Target, a restriction endonuclease type IV Mrr domain-containing protein from Burkholderiaceae: MANNESKKARQYEIVAAELLNRFCSDLGLARVEGKQNVTGLRSGTDWEIDAKGVAEDGVAFMVIECKRHTTSNLPQAIVASLAYSIQDTGADGGFIVSPLDLQSGAKKVAAASNIVHVQLRADSTPLEFEMKFLDRLFVGFHDVANLSISESLSITDHVPFWFKPVSIFGLSCITMPAAVHIC

Starting minibinder: SRRARSGSFLERMFANPEARISKIFARKSEDELEELRALYRARYRAQGASEEEIRAFMAFLLERYREAQRAAQ

Folding the sequences together gives this model.
Amino acid sequence: MANNESKKARQYEIVAAELLNRFCSDLGLARVEGKQNVTGLRSGTDWEIDAKGVAEDGVAFMVIECKRHTTSNLPQAIVASLAYSIQDTGADGGFIVSPLDLQSGAKKVAAASNIVHVQLRADSTPLEFEMKFLDRLFVGFHDVANLSISESLSITDHVPFWFKPVSIFGLSCITMPAAVHIC
Amino acid sequence: SRRARSGSFLERMFANPEARISKIFARKSEDELEELRALYRARYRAQGASEEEIRAFMAFLLERYREAQRAAQ
């Protein structure tokens, strides 16, 4: 008894897994496997996870959950559930994929729990998904370059607009303040 | 140390953004690069960036692509 929303959610899961698998080596993963059960080491219960990112050593893994919520930002409780399943299964971390942003509390839980949020619209193309990764990488590229420059010289008055935080570009790809991670 | 703060998955994933950008671009055909550049051009025009700024970014993307392709040979 699948309805239209259930079919959309399943298609979204498939697209998300395919895109993550395409970038798996860039994420430190050997592959992304589809939906499966993983037994909780603490609880003994089975967790049906939407996908599993397997590390190159074949042992470490990431839990991947897709939440096709199209009307509101993803709430803290959903991210907290993923955070517990990561701890319970012994995963190294997780991905949460959703069309909209995380609520502010959810962002804090994700940061504390080694969860990467991937914002993927329900109708995103592979190139649009890639742009979100590149946007985030461009911000990180600037942060590293600034640290190196300020150790040598203080010459960076004007930064190209594409290195600025994503909120300046109208995207919500930044999940943590840049200043927190300037070593 | 397994509990050191330097080892979070997020930090490891984005620790070397230049290398990650290079890997992404190394896998692109020229057609895929041009489609990506068109998407960025349209976005930045809609956001009011000047044509000079857009040209600079298009050149930046092309340079990353050429460097990545050369390194992948």

Every structure and outcome here is computed, and none rests on a binding measurement.

## Mutant 1

Binder R20, in helix 2, packs against target D26 and L137. How does R20K compare with the starting design?

Prediction: It ranks higher and becomes the reference. K20 keeps only L137, and the binder shifts, bringing its M13, F14 and I24 against target F95, F169 and F133, respectively, while F14 leaves L137. The gain may come from this repacking.

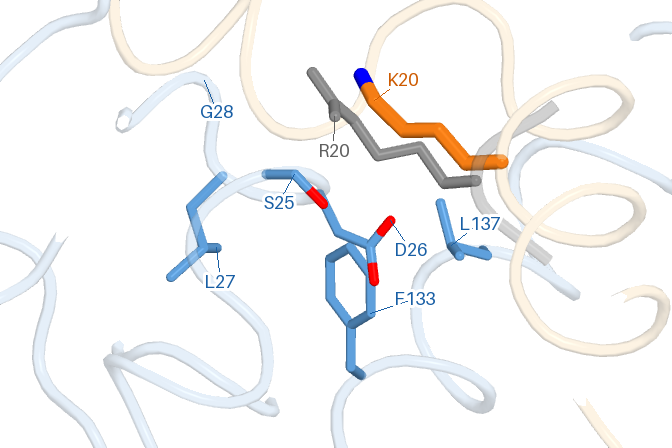
R20K near target D26 and L137, with the old side chain gray, the new one orange and target residues blue. In every panel, a dashed line is a polar contact in that particular model; a bond that most other predictions lack is treated as absent in the text.

## Mutant 2

In binder helix 1, L10 rests on target V116. What does L10V do?

Prediction: The modelled interaction gets much stronger, making this the reference. V10 touches target N114 as well as V116, so the shorter, branched side chain probably fits more snugly.

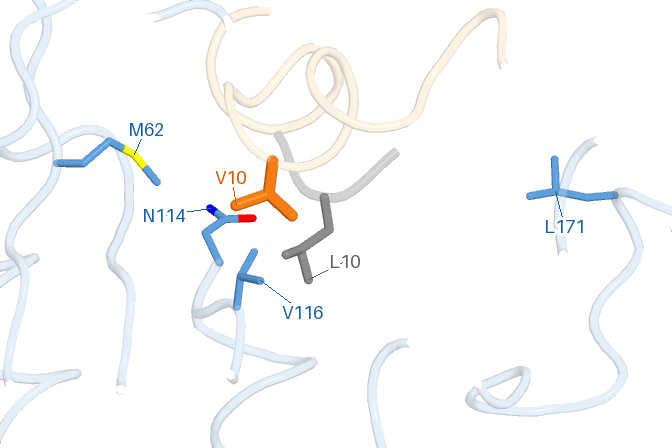
L10V beside target M62, N114 and V116.

## Mutant 3

R27, in binder helix 2, forms salt bridges with target D26 and E130. How does R27H fare?

Prediction: It ranks far lower and is dropped. H27 has no lasting target contact, and the binder moves. Histidine, shorter and mostly neutral, probably cannot bridge these acids.

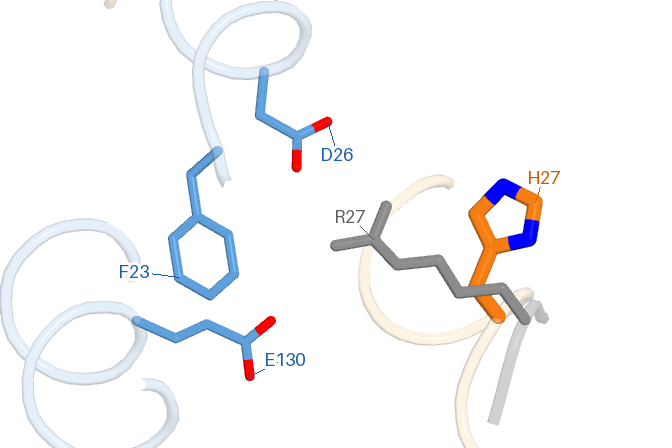
R27H with target F23, D26 and E130.

## Mutant 4

Binder I24, in helix 2, packs against target E130, F133 and L134. What follows from I24T?

Prediction: The mutation is predicted to destabilize the complex greatly, so I24 stays. T24 reaches only L134, and in the shifted complex binder R27 loses target E130 and binder F9 loses target L29. Threonine seems too small and polar for this largely hydrophobic patch.

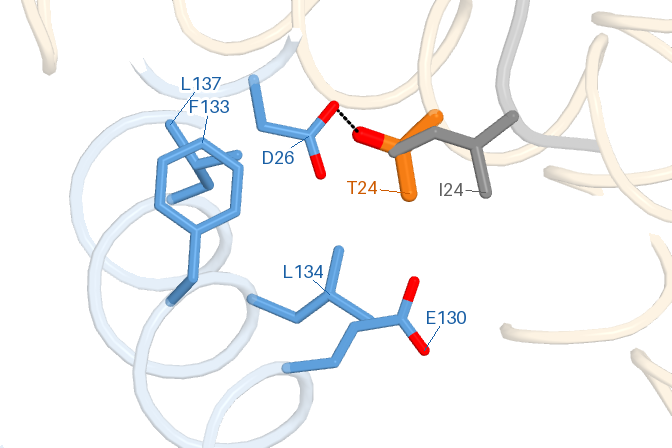
I24T among target E130, F133 and L134.

## Mutant 5

E35, in binder helix 3, lies against target L127. What is the effect of E35V?

Prediction: The mutant ranks far below the reference and is discarded. V35 still touches L127, and binder K23 gains a salt bridge to target D26, so the contacts do not explain the drop.

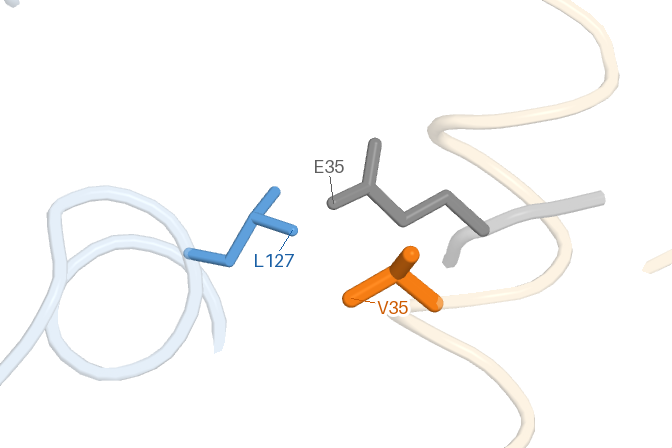
E35V next to target L127.

## Mutant 6

Binder K20 packs on target L137, while E53, in binder helix 4, has no steady partner. How do K20T and E53K perform together?

Prediction: The modelled interaction gets much weaker, and neither is kept. T20 retains L137, and K53 grazes target M176 and A178. The binder repositions, trading several contacts and losing its R27 salt bridge to target E130. That loss may matter, but neither mutation can be singled out.

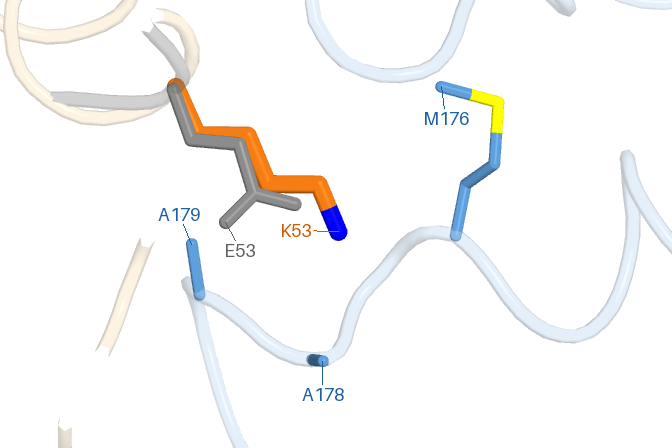
E53K near target M176 and A178, with the old binder laid onto the new pose.

## Mutant 7

Binder S6, in a loop, has no steady target contact, and binder R27 pairs with target D26 and E130. What happens with S6R plus R27S?

Prediction: The pair ranks far lower, leaving the reference unchanged. Neither new residue holds on to the target, and binder F9 and V10 slip off target L29 and V116. Losing the salt bridges is a likely cause, as with R27H, though S6R is not tested alone.

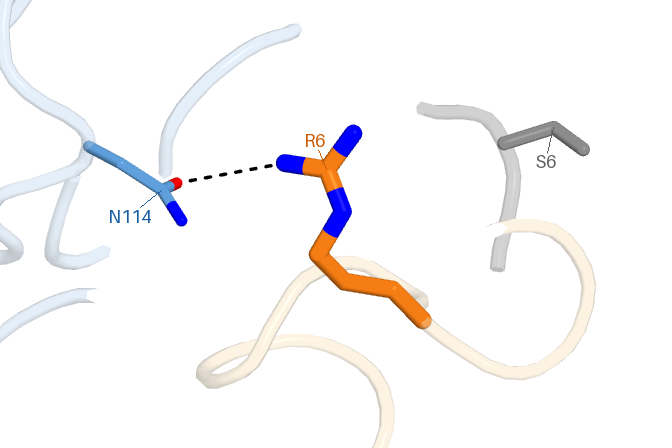
S6R near target N114, with the old binder laid onto the new pose.

## Mutant 8

F14, in binder helix 1, contacts target V116, F133 and R136. Where does F14Y rank?

Prediction: Far lower, so F14 remains. Y14 keeps F133 and R136 but loses V116, and as the binder shifts, its F9 and V10 lose target L29 and V116. The added hydroxyl may suit this mostly nonpolar site poorly.

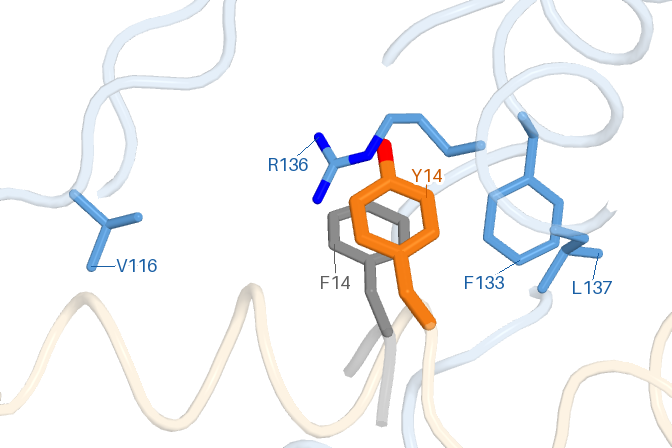
F14Y with target V116, F133 and R136.

## Mutant 9

In binder helix 4, F60 packs against target F138 and F141. What does F60M change?

Prediction: The modelled interaction weakens, and the mutation is set aside. The binder moves, and M60 touches only F138. A flexible chain probably covers these aromatic residues less well than a ring.

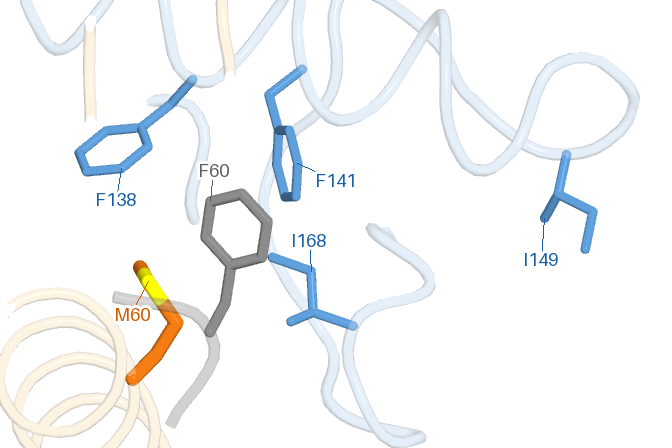
F60M beside target F138 and F141.

## Mutant 10

Binder R27 is salt-bridged to target D26 and E130. How does R27K compare?

Prediction: It ranks far lower, and arginine stays. The binder shifts, leaving K27 without a stable partner. Charge alone appears insufficient: the site probably needs arginine's reach and broad, hydrogen-bonding guanidinium group.

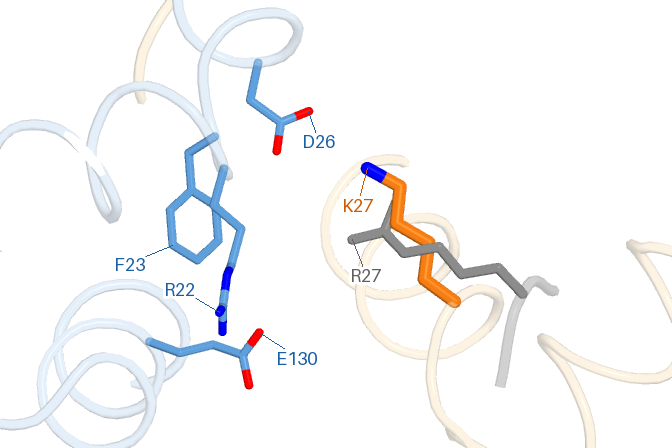
R27K near target D26 and E130.

## Mutant 11

Binder F14 packs on target V116, F133 and R136, and binder R27 pairs with target D26 and E130. What comes of F14N with R27Y?

Prediction: Together they are predicted to destabilize the complex severely and are not adopted. N14 trades packing for a hydrogen bond to R136, while Y27 finds no steady contact in the rearranged interface. Either loss could contribute.

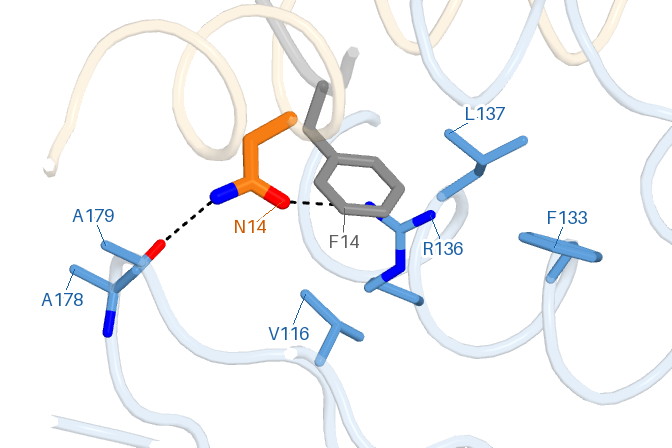
F14N with target V116, F133 and R136.

## Mutant 12

R43, in binder helix 3, forms a salt bridge with target D135. What does R43P do?

Prediction: The modelled interaction gets far weaker, and the reference stands. P43 makes no lasting contact, the binder shifts, and its L39 leaves target M131 for E128. Proline removes the charge and probably distorts the helix too.

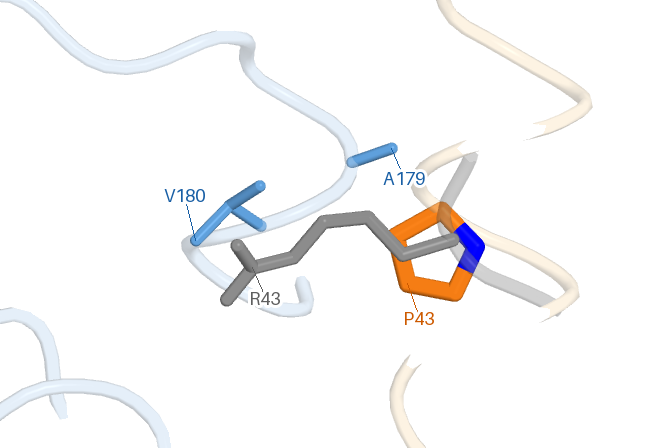
R43P with target A179 and V180, the old binder laid onto the new pose.

## Mutant 13

Binder R43 pairs with target D135. How does R43K fare?

Prediction: This mutant ranks higher and takes over as the reference. K43 preserves the salt bridge and also packs against target M131. Lysine's hydrocarbon stem seems to suit the methionine while its charged tip serves the aspartate.

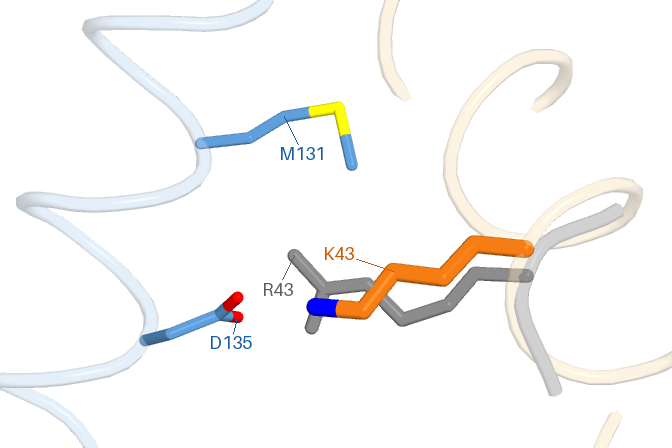
K43 replacing R43 beside target M131 and D135.

## Mutant 14

K23, in binder helix 2, only brushes target S25 and D26. What is the effect of K23R?

Prediction: It ranks lower, so K23 is retained. R23 has no steady contact, and binder F57 replaces A49 against target F161. These small changes offer no clear explanation.

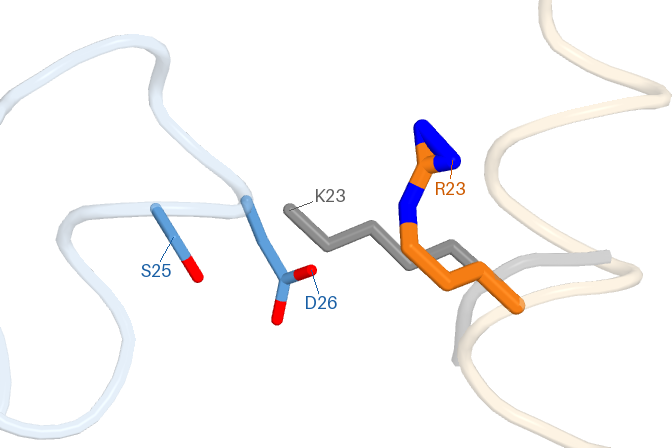
K23R near target S25 and D26.

## Mutant 15

Binder I21, in helix 2, sits against target L137, F138 and F141. What happens with I21L?

Prediction: A large destabilization is predicted, and I21 stays. L21 has the same partners, while binder F25 loses target L134 and binder Y40 gains target F138. Isoleucine's shape may fit better, although the contacts hardly account for so big a drop.

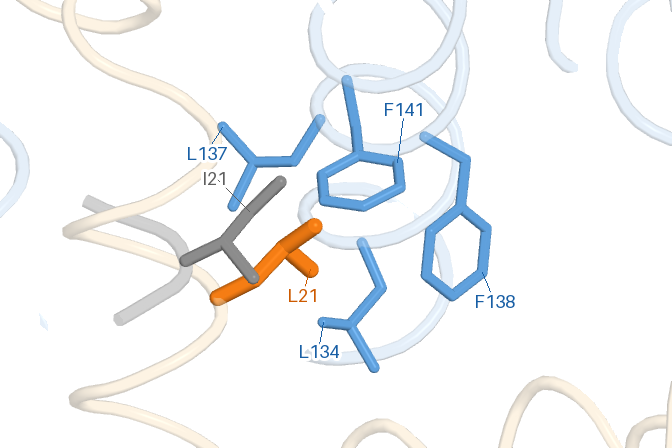
I21L among target L134, L137, F138 and F141.

## Mutant 16

Y40, in binder helix 3, packs on target M131 and D135, hydrogen-bonding to D135 and the M131 backbone. Where does Y40L rank?

Prediction: Lower, and it is not carried forward. L40 keeps the packing but has no hydroxyl for those hydrogen bonds, the likely cost. In the shifted complex, binder Y44 bonds to D135, while binder A49 and A56 lose target F161 and W162.

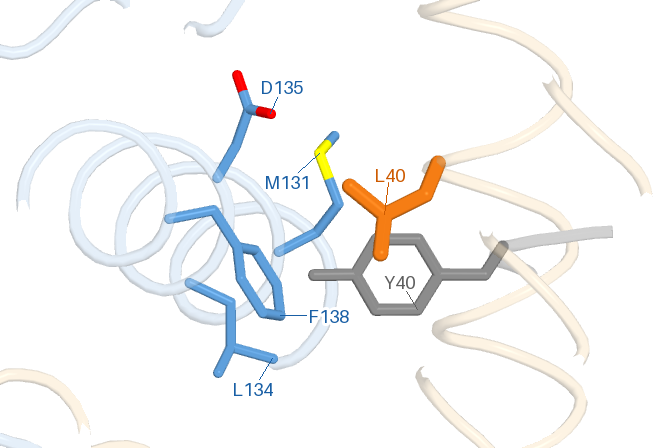
Y40L with target M131 and D135.

## Mutant 17

L39, in binder helix 3, touches target L127. What follows from L39R?

Prediction: The ranking is essentially unchanged, and the reference keeps L39. R39 packs on target L127 and M131 and forms a salt bridge with E128. The cost of desolvating and ordering arginine may offset these additions.

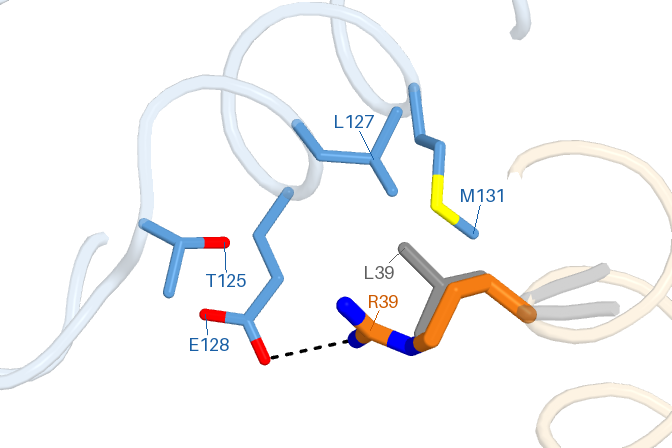
L39R beside target L127, E128 and M131.

## Mutant 18

F9, in binder helix 1, packs on target G28, L29 and M62, and binder E35 rests on target L127. How do F9L and E35K perform together?

Prediction: They are predicted to stabilize the complex, and both enter the reference. L9 settles against target A55, A60, F61, M62 and D92, with a backbone hydrogen bond to D92, while K35 only grazes L127. Binder V10 gains target M62, and binder M13 loses target V116. Leucine's new seat is a plausible reason, but neither mutation is tested alone.

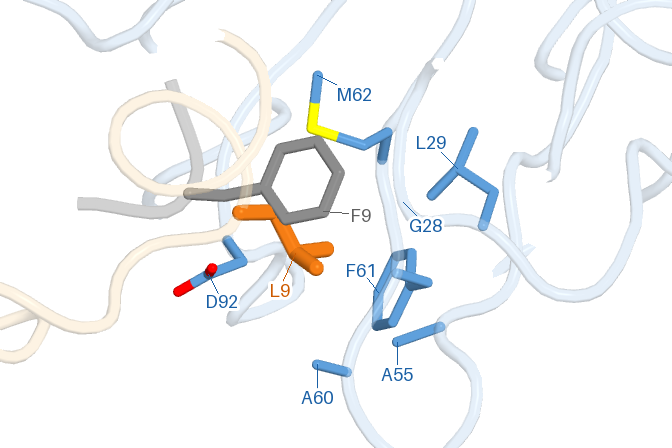
F9L with target L29, A55, A60, F61, M62 and D92.

## The final design

The best design carries F9L, L10V, R20K, E35K and R43K, and ranks far higher than the start.

Final sequence: SRRARSGSLVERMFANPEAKISKIFARKSEDELEKLRALYRAKYRAQGASEEEIRAFMAFLLERYREAQRAAQ

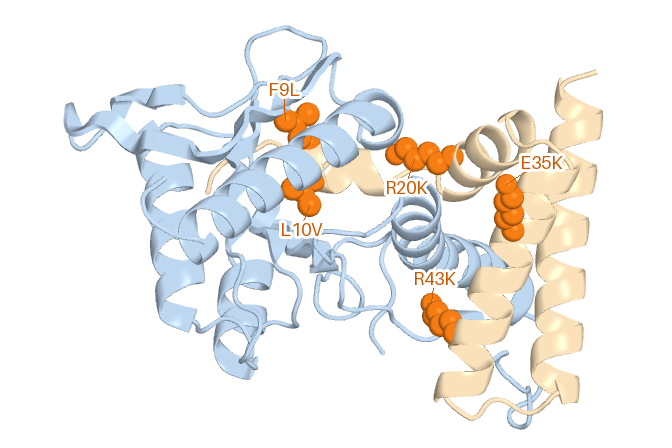
The final complex, with the target pale blue, the binder pale orange and the mutated side chains as orange spheres.

## What the target wants

The predictions favor closely fitted hydrophobic side chains against target F133, L134, L137, F138 and F141, supplied by binder F14, I21, I24 and F60. In binder helix 1, they favor compact V10 against target N114 and V116. L9 near target M62 and D92 is supported only in combination with K35.

Around this core, the favored polar residues are specific: binder R27 for target D26 and E130, and binder Y40 and K43 for target M131 and D135. Lysine also ranks above arginine at binder positions 20 and 23, whereas position 39 accepts leucine or arginine about equally.

The predictions argue against replacing R27, even with lysine, making position 14 or 24 more polar, or giving up the ring at 60 or the tyrosine at 40. They also disfavor proline at 43, valine at 35 and leucine at 21.